# Side-chain choices in a nanobody against a DUF6869 protein

The target is a DUF6869 domain-containing protein from Xanthomonadaceae. Its site combines a hydrophobic patch formed by helices with acidic residues on the surrounding helices and loops.

Target sequence: MEDSIDIETWANAFIELHSIEQEIDTDHPLWWAVERTFHGLRRDDAEDLWDFVLFVLGRRPNENVLSCLAAGPLEDLIAYDGKYFIDRIELLVLHDPAFKHLLGGVWQNQTPSDIWSRVEQCRGAAW

Starting nanobody (VHH): AVQLQASGGGFVQPGGSLRLSCAASGFTIRYFDIGWFRQAPGKEREFVSSIKAMGGGTNYADSVKGRFTISRDNSKNTVYLQMNSLRAEDTATYYCAKSLSHFFRGPYSYWGQGTQVTVSS

Computed backbone of the complex, before any changes:
Amino acid sequence: MEDSIDIETWANAFIELHSIEQEIDTDHPLWWAVERTFHGLRRDDAEDLWDFVLFVLGRRPNENVLSCLAAGPLEDLIAYDGKYFIDRIELLVLHDPAFKHLLGGVWQNQTPSDIWSRVEQCRGAAW
Amino acid sequence: AVQLQASGGGFVQPGGSLRLSCAASGFTIRYFDIGWFRQAPGKEREFVSSIKAMGGGTNYADSVKGRFTISRDNSKNTVYLQMNSLRAEDTATYYCAKSLSHFFRGPYSYWGQGTQVTVSS
Repeated sequence: MEDSIDIETWANAFIELHSIEQEIDTDHPLWWAVERTFHGLRRDDAEDLWDFVLFVLGRRPNENVLSCLAAGPLEDLIAYDGKYFIDRIELLVLHDPAFKHLLGGVWQNQTPSDIWSRVEQCRGAAW
Repeated sequence: AVQLQASGGGFVQPGGSLRLSCAASGFTIRYFDIGWFRQAPGKEREFVSSIKAMGGGTNYADSVKGRFTISRDNSKNTVYLQMNSLRAEDTATYYCAKSLSHFFRGPYSYWGQGTQVTVSS
């Protein structure tokens, strides 16, 4: 399936899907928005996932969406591609309180320790 | 119907190893976070390990890091917990559970009956 849908439409679908705490399965009409975040685990697609994270955050979504955004795509970007994004993360934290807050929802998982220590130093309180 | 069945428990001496299996039916395990939890009698259920959807990573409680390894075999719709260097404090009923959302670390559901692990000399 081609991912021809623009980032804004993808972000809106992700927000709609996660705005309430409910069980979500692969039969959900908006499941494609979740599935597309898994494409960002491939390095070639990581920049689109980064832009997606920022689009979703910029919509000022509710806590359920923020939790999914932090625990899913943002955490995955840091764990798999953190060396490519850490400089941008540190810069963004200086100017974006919402992003600094979002980082508080990220767990280390398999994030290399050198990258993780930099994330911890720049993020807000863990939540 | 969504079901998760934990198995592979048993009696083992300290320092021994066991591999637990969590077989899923009614959903595709690849797309969801699966967690292992344990509960000793008279104690609260505690987190042991989790594996994120689509290879997004693994997480471990500090008490089991370096000794336990979680893995997933999508062709068998099954998650495994390899437990090495077992200690008496690992004695518990072990449960596997599915997150209600692929990115929420909780709430978890579909706990099943669990499998007993007993570590004693």

All structures and outcomes here are computed predictions, not laboratory measurements. Each trial is compared with the template, the best design so far. Numbering is sequential along each chain, and mutations are always in the binder, in or beside its binding loops (CDRs).

## 1. Positions 57 and 105

Changing glycine 57 to tyrosine and arginine 105 to lysine gives a predicted loss. In the template, Gly57 of CDR2 grazes target Tyr80 and Gln110, while Arg105 of CDR3 rests against target Ala71 and Trp107 and forms a salt bridge with Glu75. Lysine keeps the charge but lacks arginine's flat guanidinium group. The variant has no reliable pose, so neither mutation can be singled out.

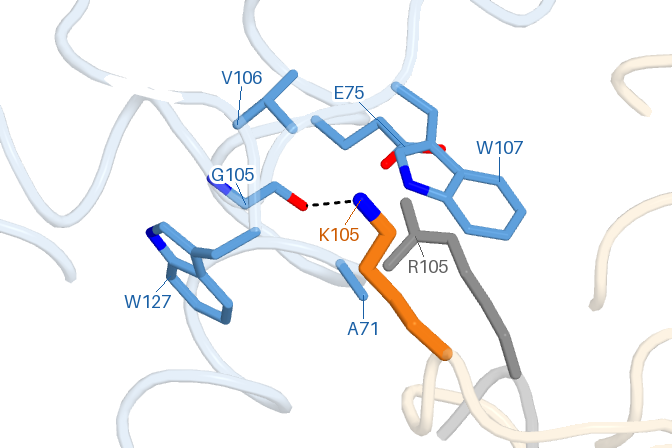
Arginine 105 to lysine near target Ala71, Glu75 and Trp107, with the old side chain gray, the new one orange and target residues blue. Each close-up shows one of several predicted models, with close polar atoms joined by dashes; only those that persist from model to model count as bonds in the text.

## 2. Position 57

Glycine 57 to tyrosine alone is disfavored by the calculation. Glycine's marginal contacts give way to an uncertain placement of the binder, so a loss occurs even without the lysine. This template may accommodate the large ring poorly.

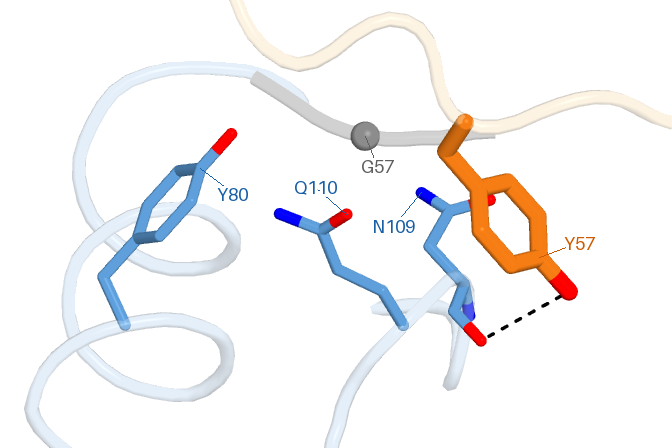
Glycine 57 to tyrosine beside target Tyr80, Asn109 and Gln110.

## 3. Position 104

With phenylalanine 104 to asparagine, the nanobody is predicted to bind more weakly. Phe104 lies against target Ser67, and a small polar amide may not replace that packing, although the new geometry is too uncertain to tell.

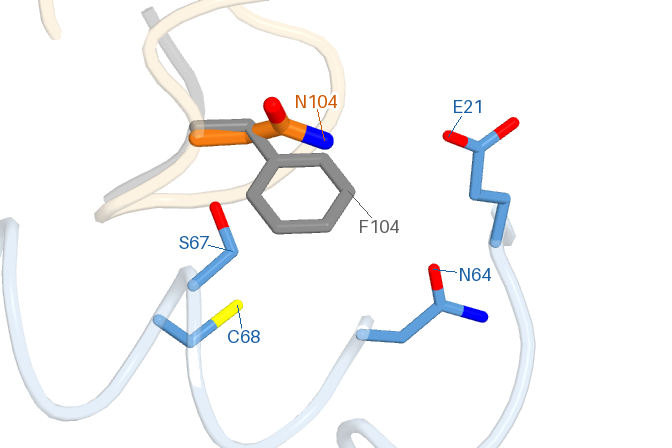
Phenylalanine 104 to asparagine near target Glu21, Ser67 and Cys68.

## 4. Position 58

The predicted effect of threonine 58 to asparagine is negative. Thr58 only brushes target Asn109 and Gln110, and the variant cannot be placed confidently. The contacts do not explain this result.

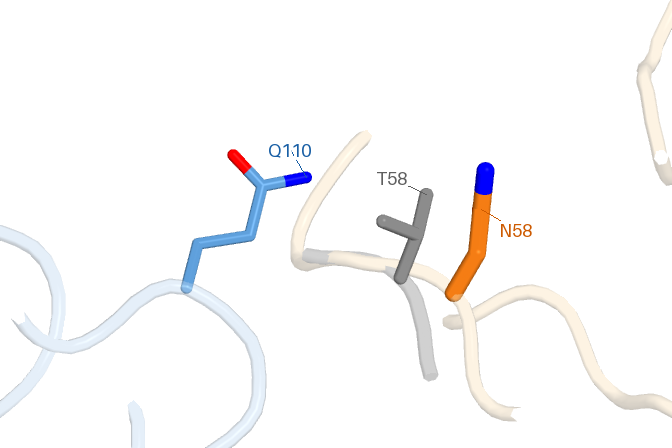
Threonine 58 to asparagine beside target Gln110.

## 5. Positions 101 and 105

Serine 101 to threonine with arginine 105 to isoleucine is inferior by the score. Ser101 lightly touches target His18, Ile24 and Cys68. Threonine adds a methyl group there, while isoleucine cannot form the salt bridge to target Glu75. Either could matter, and no dependable pose emerges.

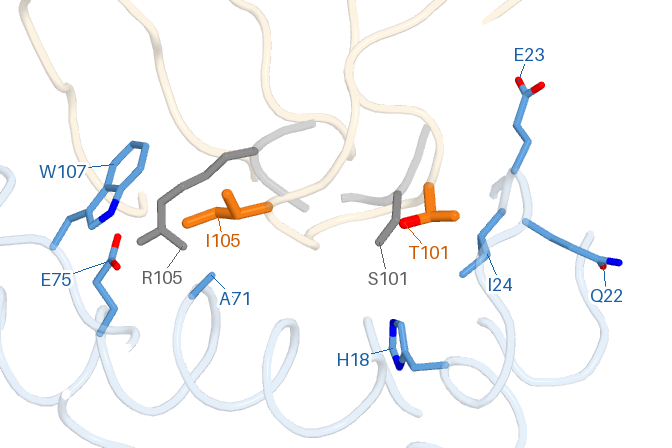
Serine 101 to threonine and arginine 105 to isoleucine, laid onto the template's pose near target His18, Ile24, Glu75 and Trp107.

## 6. Position 52

Mutating lysine 52 to tryptophan brings a predicted loss. Lys52 in CDR2 forms salt bridges with target Glu75 and Asp76 and hydrogen-bonds to the backbone of Ala71. The variant's contacts are unresolved, but a bulky neutral ring probably suits this acidic spot poorly.

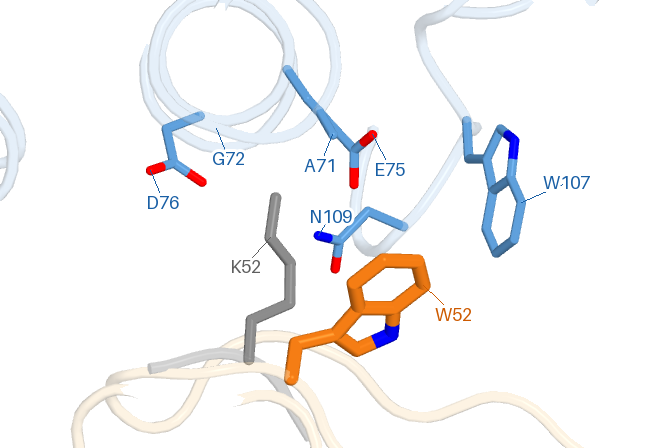
Lysine 52 to tryptophan near target Ala71, Glu75 and Asp76.

## 7. Position 56

Glycine 56 to histidine is favored by the calculation and enters the template. Gly56 in CDR2 scarcely reaches target Asp76 and Tyr80. Histidine packs against both and target Leu41, hydrogen-bonds to Asp76, and makes a backbone hydrogen bond to target Gln110. These additions appear to outweigh a lost bond between the backbone of binder Gly55 and target Tyr80.

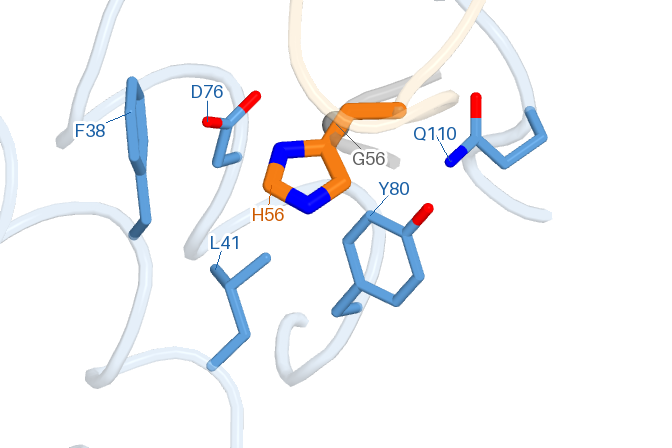
Glycine 56 to histidine among target Leu41, Asp76, Tyr80 and Gln110.

## 8. Positions 105 and 107

Arginine 105 to serine with proline 107 to aspartate produces a large predicted loss. Arg105, which now also hydrogen-bonds to the backbone of target Gly105, has a reach and charge that serine lacks. Pro107 has no stable target contact but may shape CDR3. With no trustworthy pose, both explanations remain tentative.

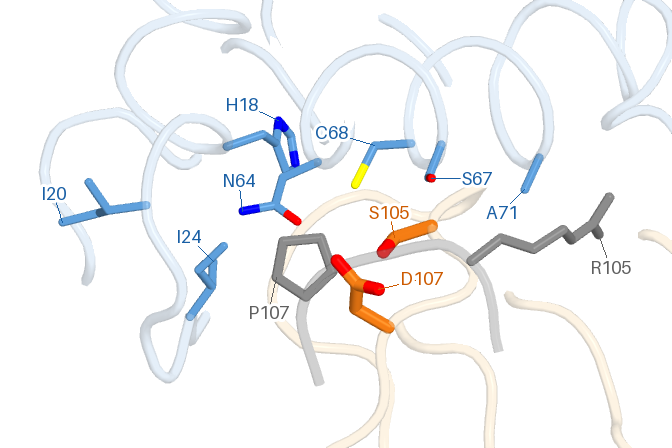
Arginine 105 to serine and proline 107 to aspartate, laid onto the template's pose near target His18, Ser67 and Ala71.

## 9. Positions 55 and 102

With glycine 55 to leucine and histidine 102 to proline, the design is predicted to bind more tightly, and both mutations carry forward. Where Gly55 only skimmed target Tyr80, leucine packs against target Leu41 and Tyr80, and the backbone hydrogen bond to Tyr80 returns. In CDR3, His102 has no steady partner in the outgoing template, whereas proline meets target Ile24, Trp31, Val34 and Phe38.

Both mutations put nonpolar side chains on hydrophobic surface, a plausible source of the gain, though their shares cannot be separated. Meanwhile, binder His56 loses its contacts with target Leu41 and Asp76.

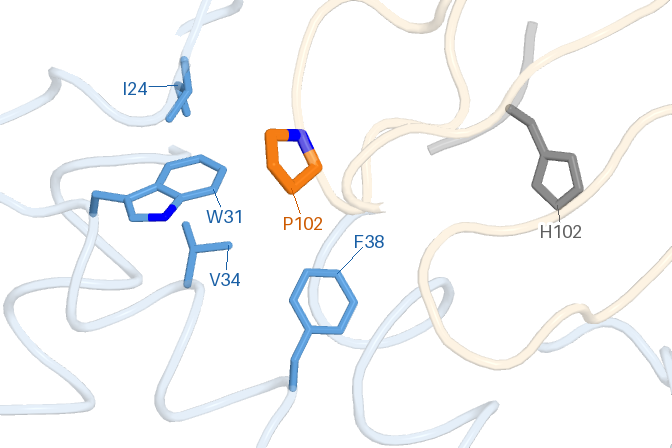
Histidine 102 to proline near target Ile24, Trp31, Val34 and Phe38, with the old binder laid onto the new pose.

## 10. Position 103

Phenylalanine 103 to glycine is strongly disfavored by the calculation. This CDR3 ring sits among target Phe14, Thr37, Phe38, Cys68, Gly72 and Pro73. Glycine makes only glancing contacts, presumably leaving the pocket empty. New packing by binder Phe104 against target Ser67 and Cys68 does not make up the difference.

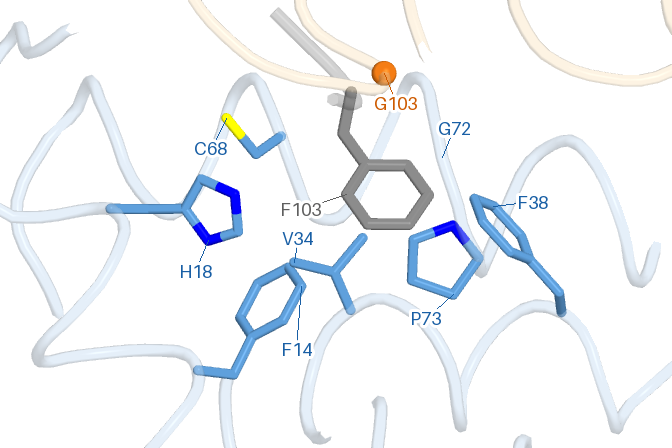
Phenylalanine 103 to glycine among target Phe14, Phe38, Cys68 and Pro73.

## 11. Positions 52 and 100

For lysine 52 to arginine with leucine 100 to arginine, the predicted effect is negative. Arg52 keeps the salt bridge to target Glu75 but loses the links to Asp76 and Ala71. In CDR3, Arg100 retains leucine's packing along target Glu21, Gln22 and Glu23, adding a salt bridge to Glu21 and a backbone hydrogen bond with Ile24. The losses at position 52 may outweigh these additions, but neither mutation is tested alone.

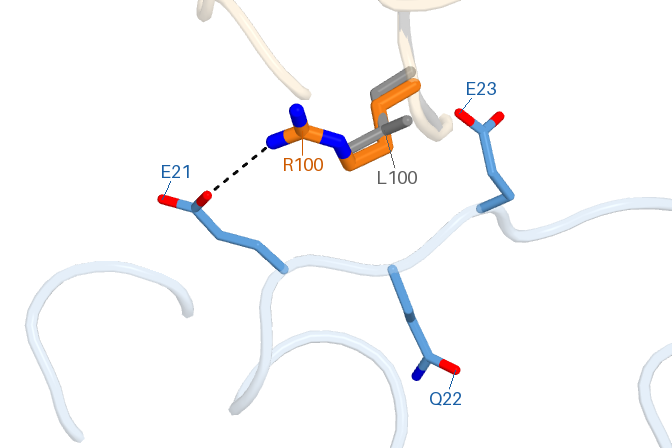
Leucine 100 to arginine along target Glu21, Gln22 and Glu23.

## 12. Position 103

Changing phenylalanine 103 to valine gives a large predicted loss. Valine still touches target Phe14, Phe38, Cys68 and Gly72 and adds His18, but misses Thr37 and Pro73. Hydrophobic character alone seems insufficient when the side chain is this small.

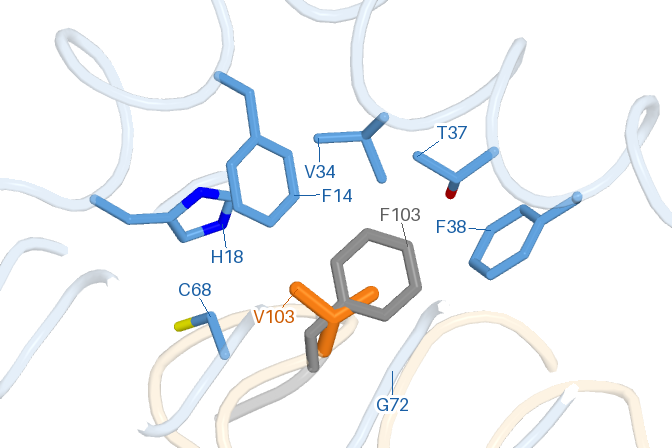
Phenylalanine 103 to valine near target Phe14, His18, Phe38 and Cys68.

## 13. Position 103

Phenylalanine 103 to isoleucine is far inferior by the score. Isoleucine reaches target Val34, Thr37 and Phe38 but gives up Phe14, Cys68, Gly72 and Pro73. Together with glycine and valine, this suggests that spanning the pocket takes the size and flat shape of the ring.

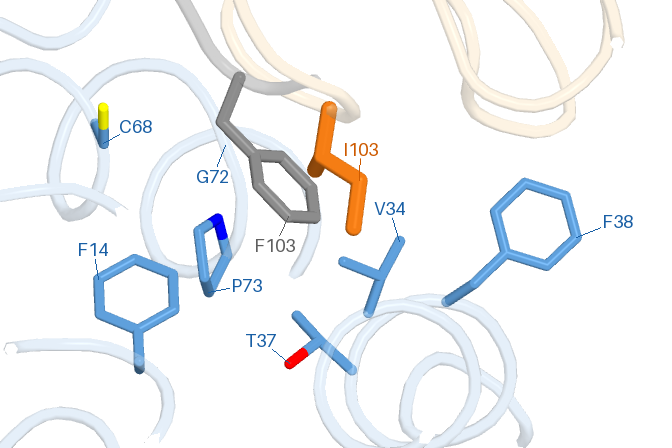
Phenylalanine 103 to isoleucine near target Val34, Thr37 and Phe38.

## 14. Positions 57 and 105

With glycine 57 to threonine and arginine 105 to tyrosine, the nanobody is predicted to bind much more weakly. Threonine adds a branched side chain where glycine grazes target Asn109 and Gln110, and tyrosine offers no positive charge to target Glu75. Either may contribute, but the modelled complex is too uncertain to show how.

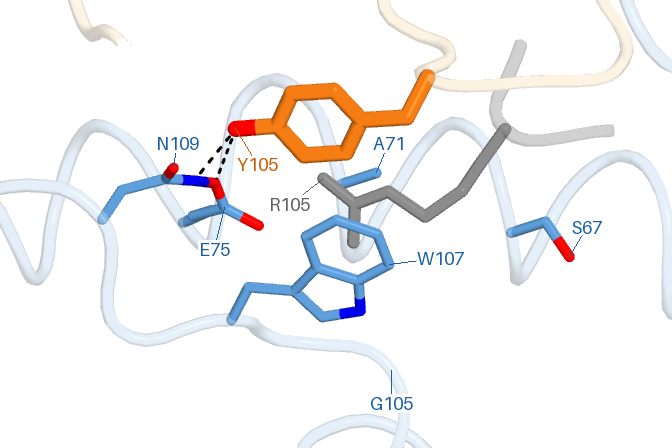
Arginine 105 to tyrosine near target Ala71, Glu75 and Trp107.

## 15. Positions 54 and 105

Methionine 54 to leucine with arginine 105 to methionine has a strongly negative predicted effect. Met54 in CDR2 lies against target Phe38, where branched leucine may fit differently. Methionine at 105 resembles arginine's nonpolar stem but cannot form its salt bridge. No reliable pose is available to check either idea.

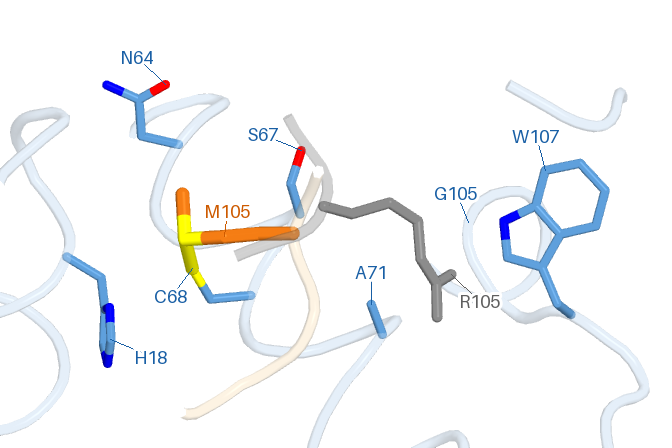
Arginine 105 to methionine near target Ala71, Gly105 and Trp107.

## 16. Position 56

Returning histidine 56 to glycine yields a predicted gain and updates the template. His56 by now only brushes target Gln110, and glycine just reaches target Tyr80, so contacts alone do not explain the gain. Perhaps, with binder Leu55 covering target Leu41 and Tyr80, backbone freedom is worth more than the histidine.

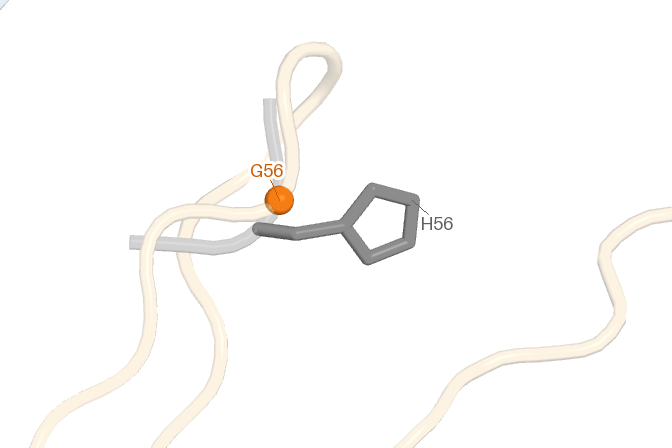
Histidine 56 to glycine, with no target residue close enough to be drawn.

## 17. Position 57

Glycine 57 to tyrosine is superior by the score and is kept. Glycine's faint contacts are replaced by packing against target Ala79, Asn109 and Gln110, and binder Leu55 gains contact with target Asp76. The same mutation is disfavored in trial 2, whose template differs only at positions 55 and 102. Leu55, Pro102 or both may position the binder so that the ring can lie against the target.

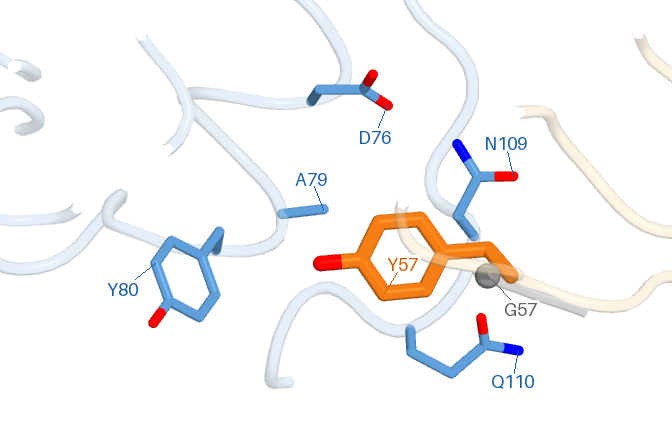
Glycine 57 to tyrosine near target Ala79, Asn109 and Gln110.

## The best design

The trial 17 variant is the overall best and is predicted to bind much more tightly than the start. It carries glycine 55 to leucine, glycine 57 to tyrosine and histidine 102 to proline.

Final sequence: AVQLQASGGGFVQPGGSLRLSCAASGFTIRYFDIGWFRQAPGKEREFVSSIKAMLGYTNYADSVKGRFTISRDNSKNTVYLQMNSLRAEDTATYYCAKSLSPFFRGPYSYWGQGTQVTVSS

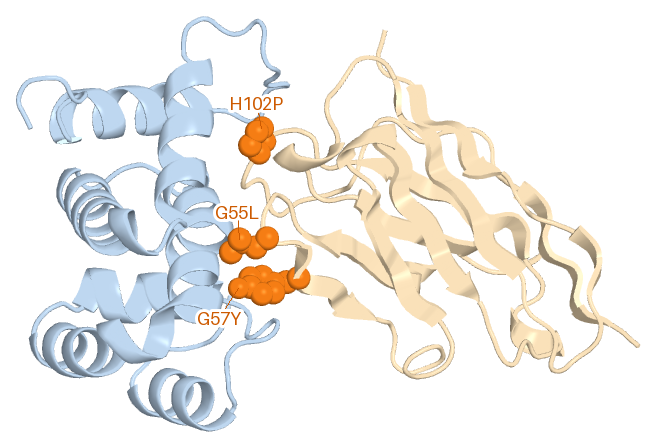
The final complex, with the target pale blue, the binder pale orange and side chains that differ from the start as orange spheres.

## What this target wants

The predictions favor a well-filled hydrophobic center. Binder Phe103 occupies the pocket between target Phe14, Phe38 and Pro73, and all three smaller replacements bring large predicted losses. Binder Pro102 and Leu55, favored as a pair, extend the nonpolar packing toward target Trp31 and Leu41.

Beside that center, the preferred designs keep positive charges: binder Lys52 against target Glu75 and Asp76, and binder Arg105 against target Glu75 and Trp107. Every variant lacking Arg105 is disfavored, although each also carries a second mutation.

At the edge, the calculation favors glycine at binder position 56 and tyrosine at 57 once Leu55 and Pro102 are present. It argues against shrinking Phe103, replacing Lys52 with a bulky neutral ring, putting asparagine at 58 or 104, or assuming that a mutation has the same effect in every template.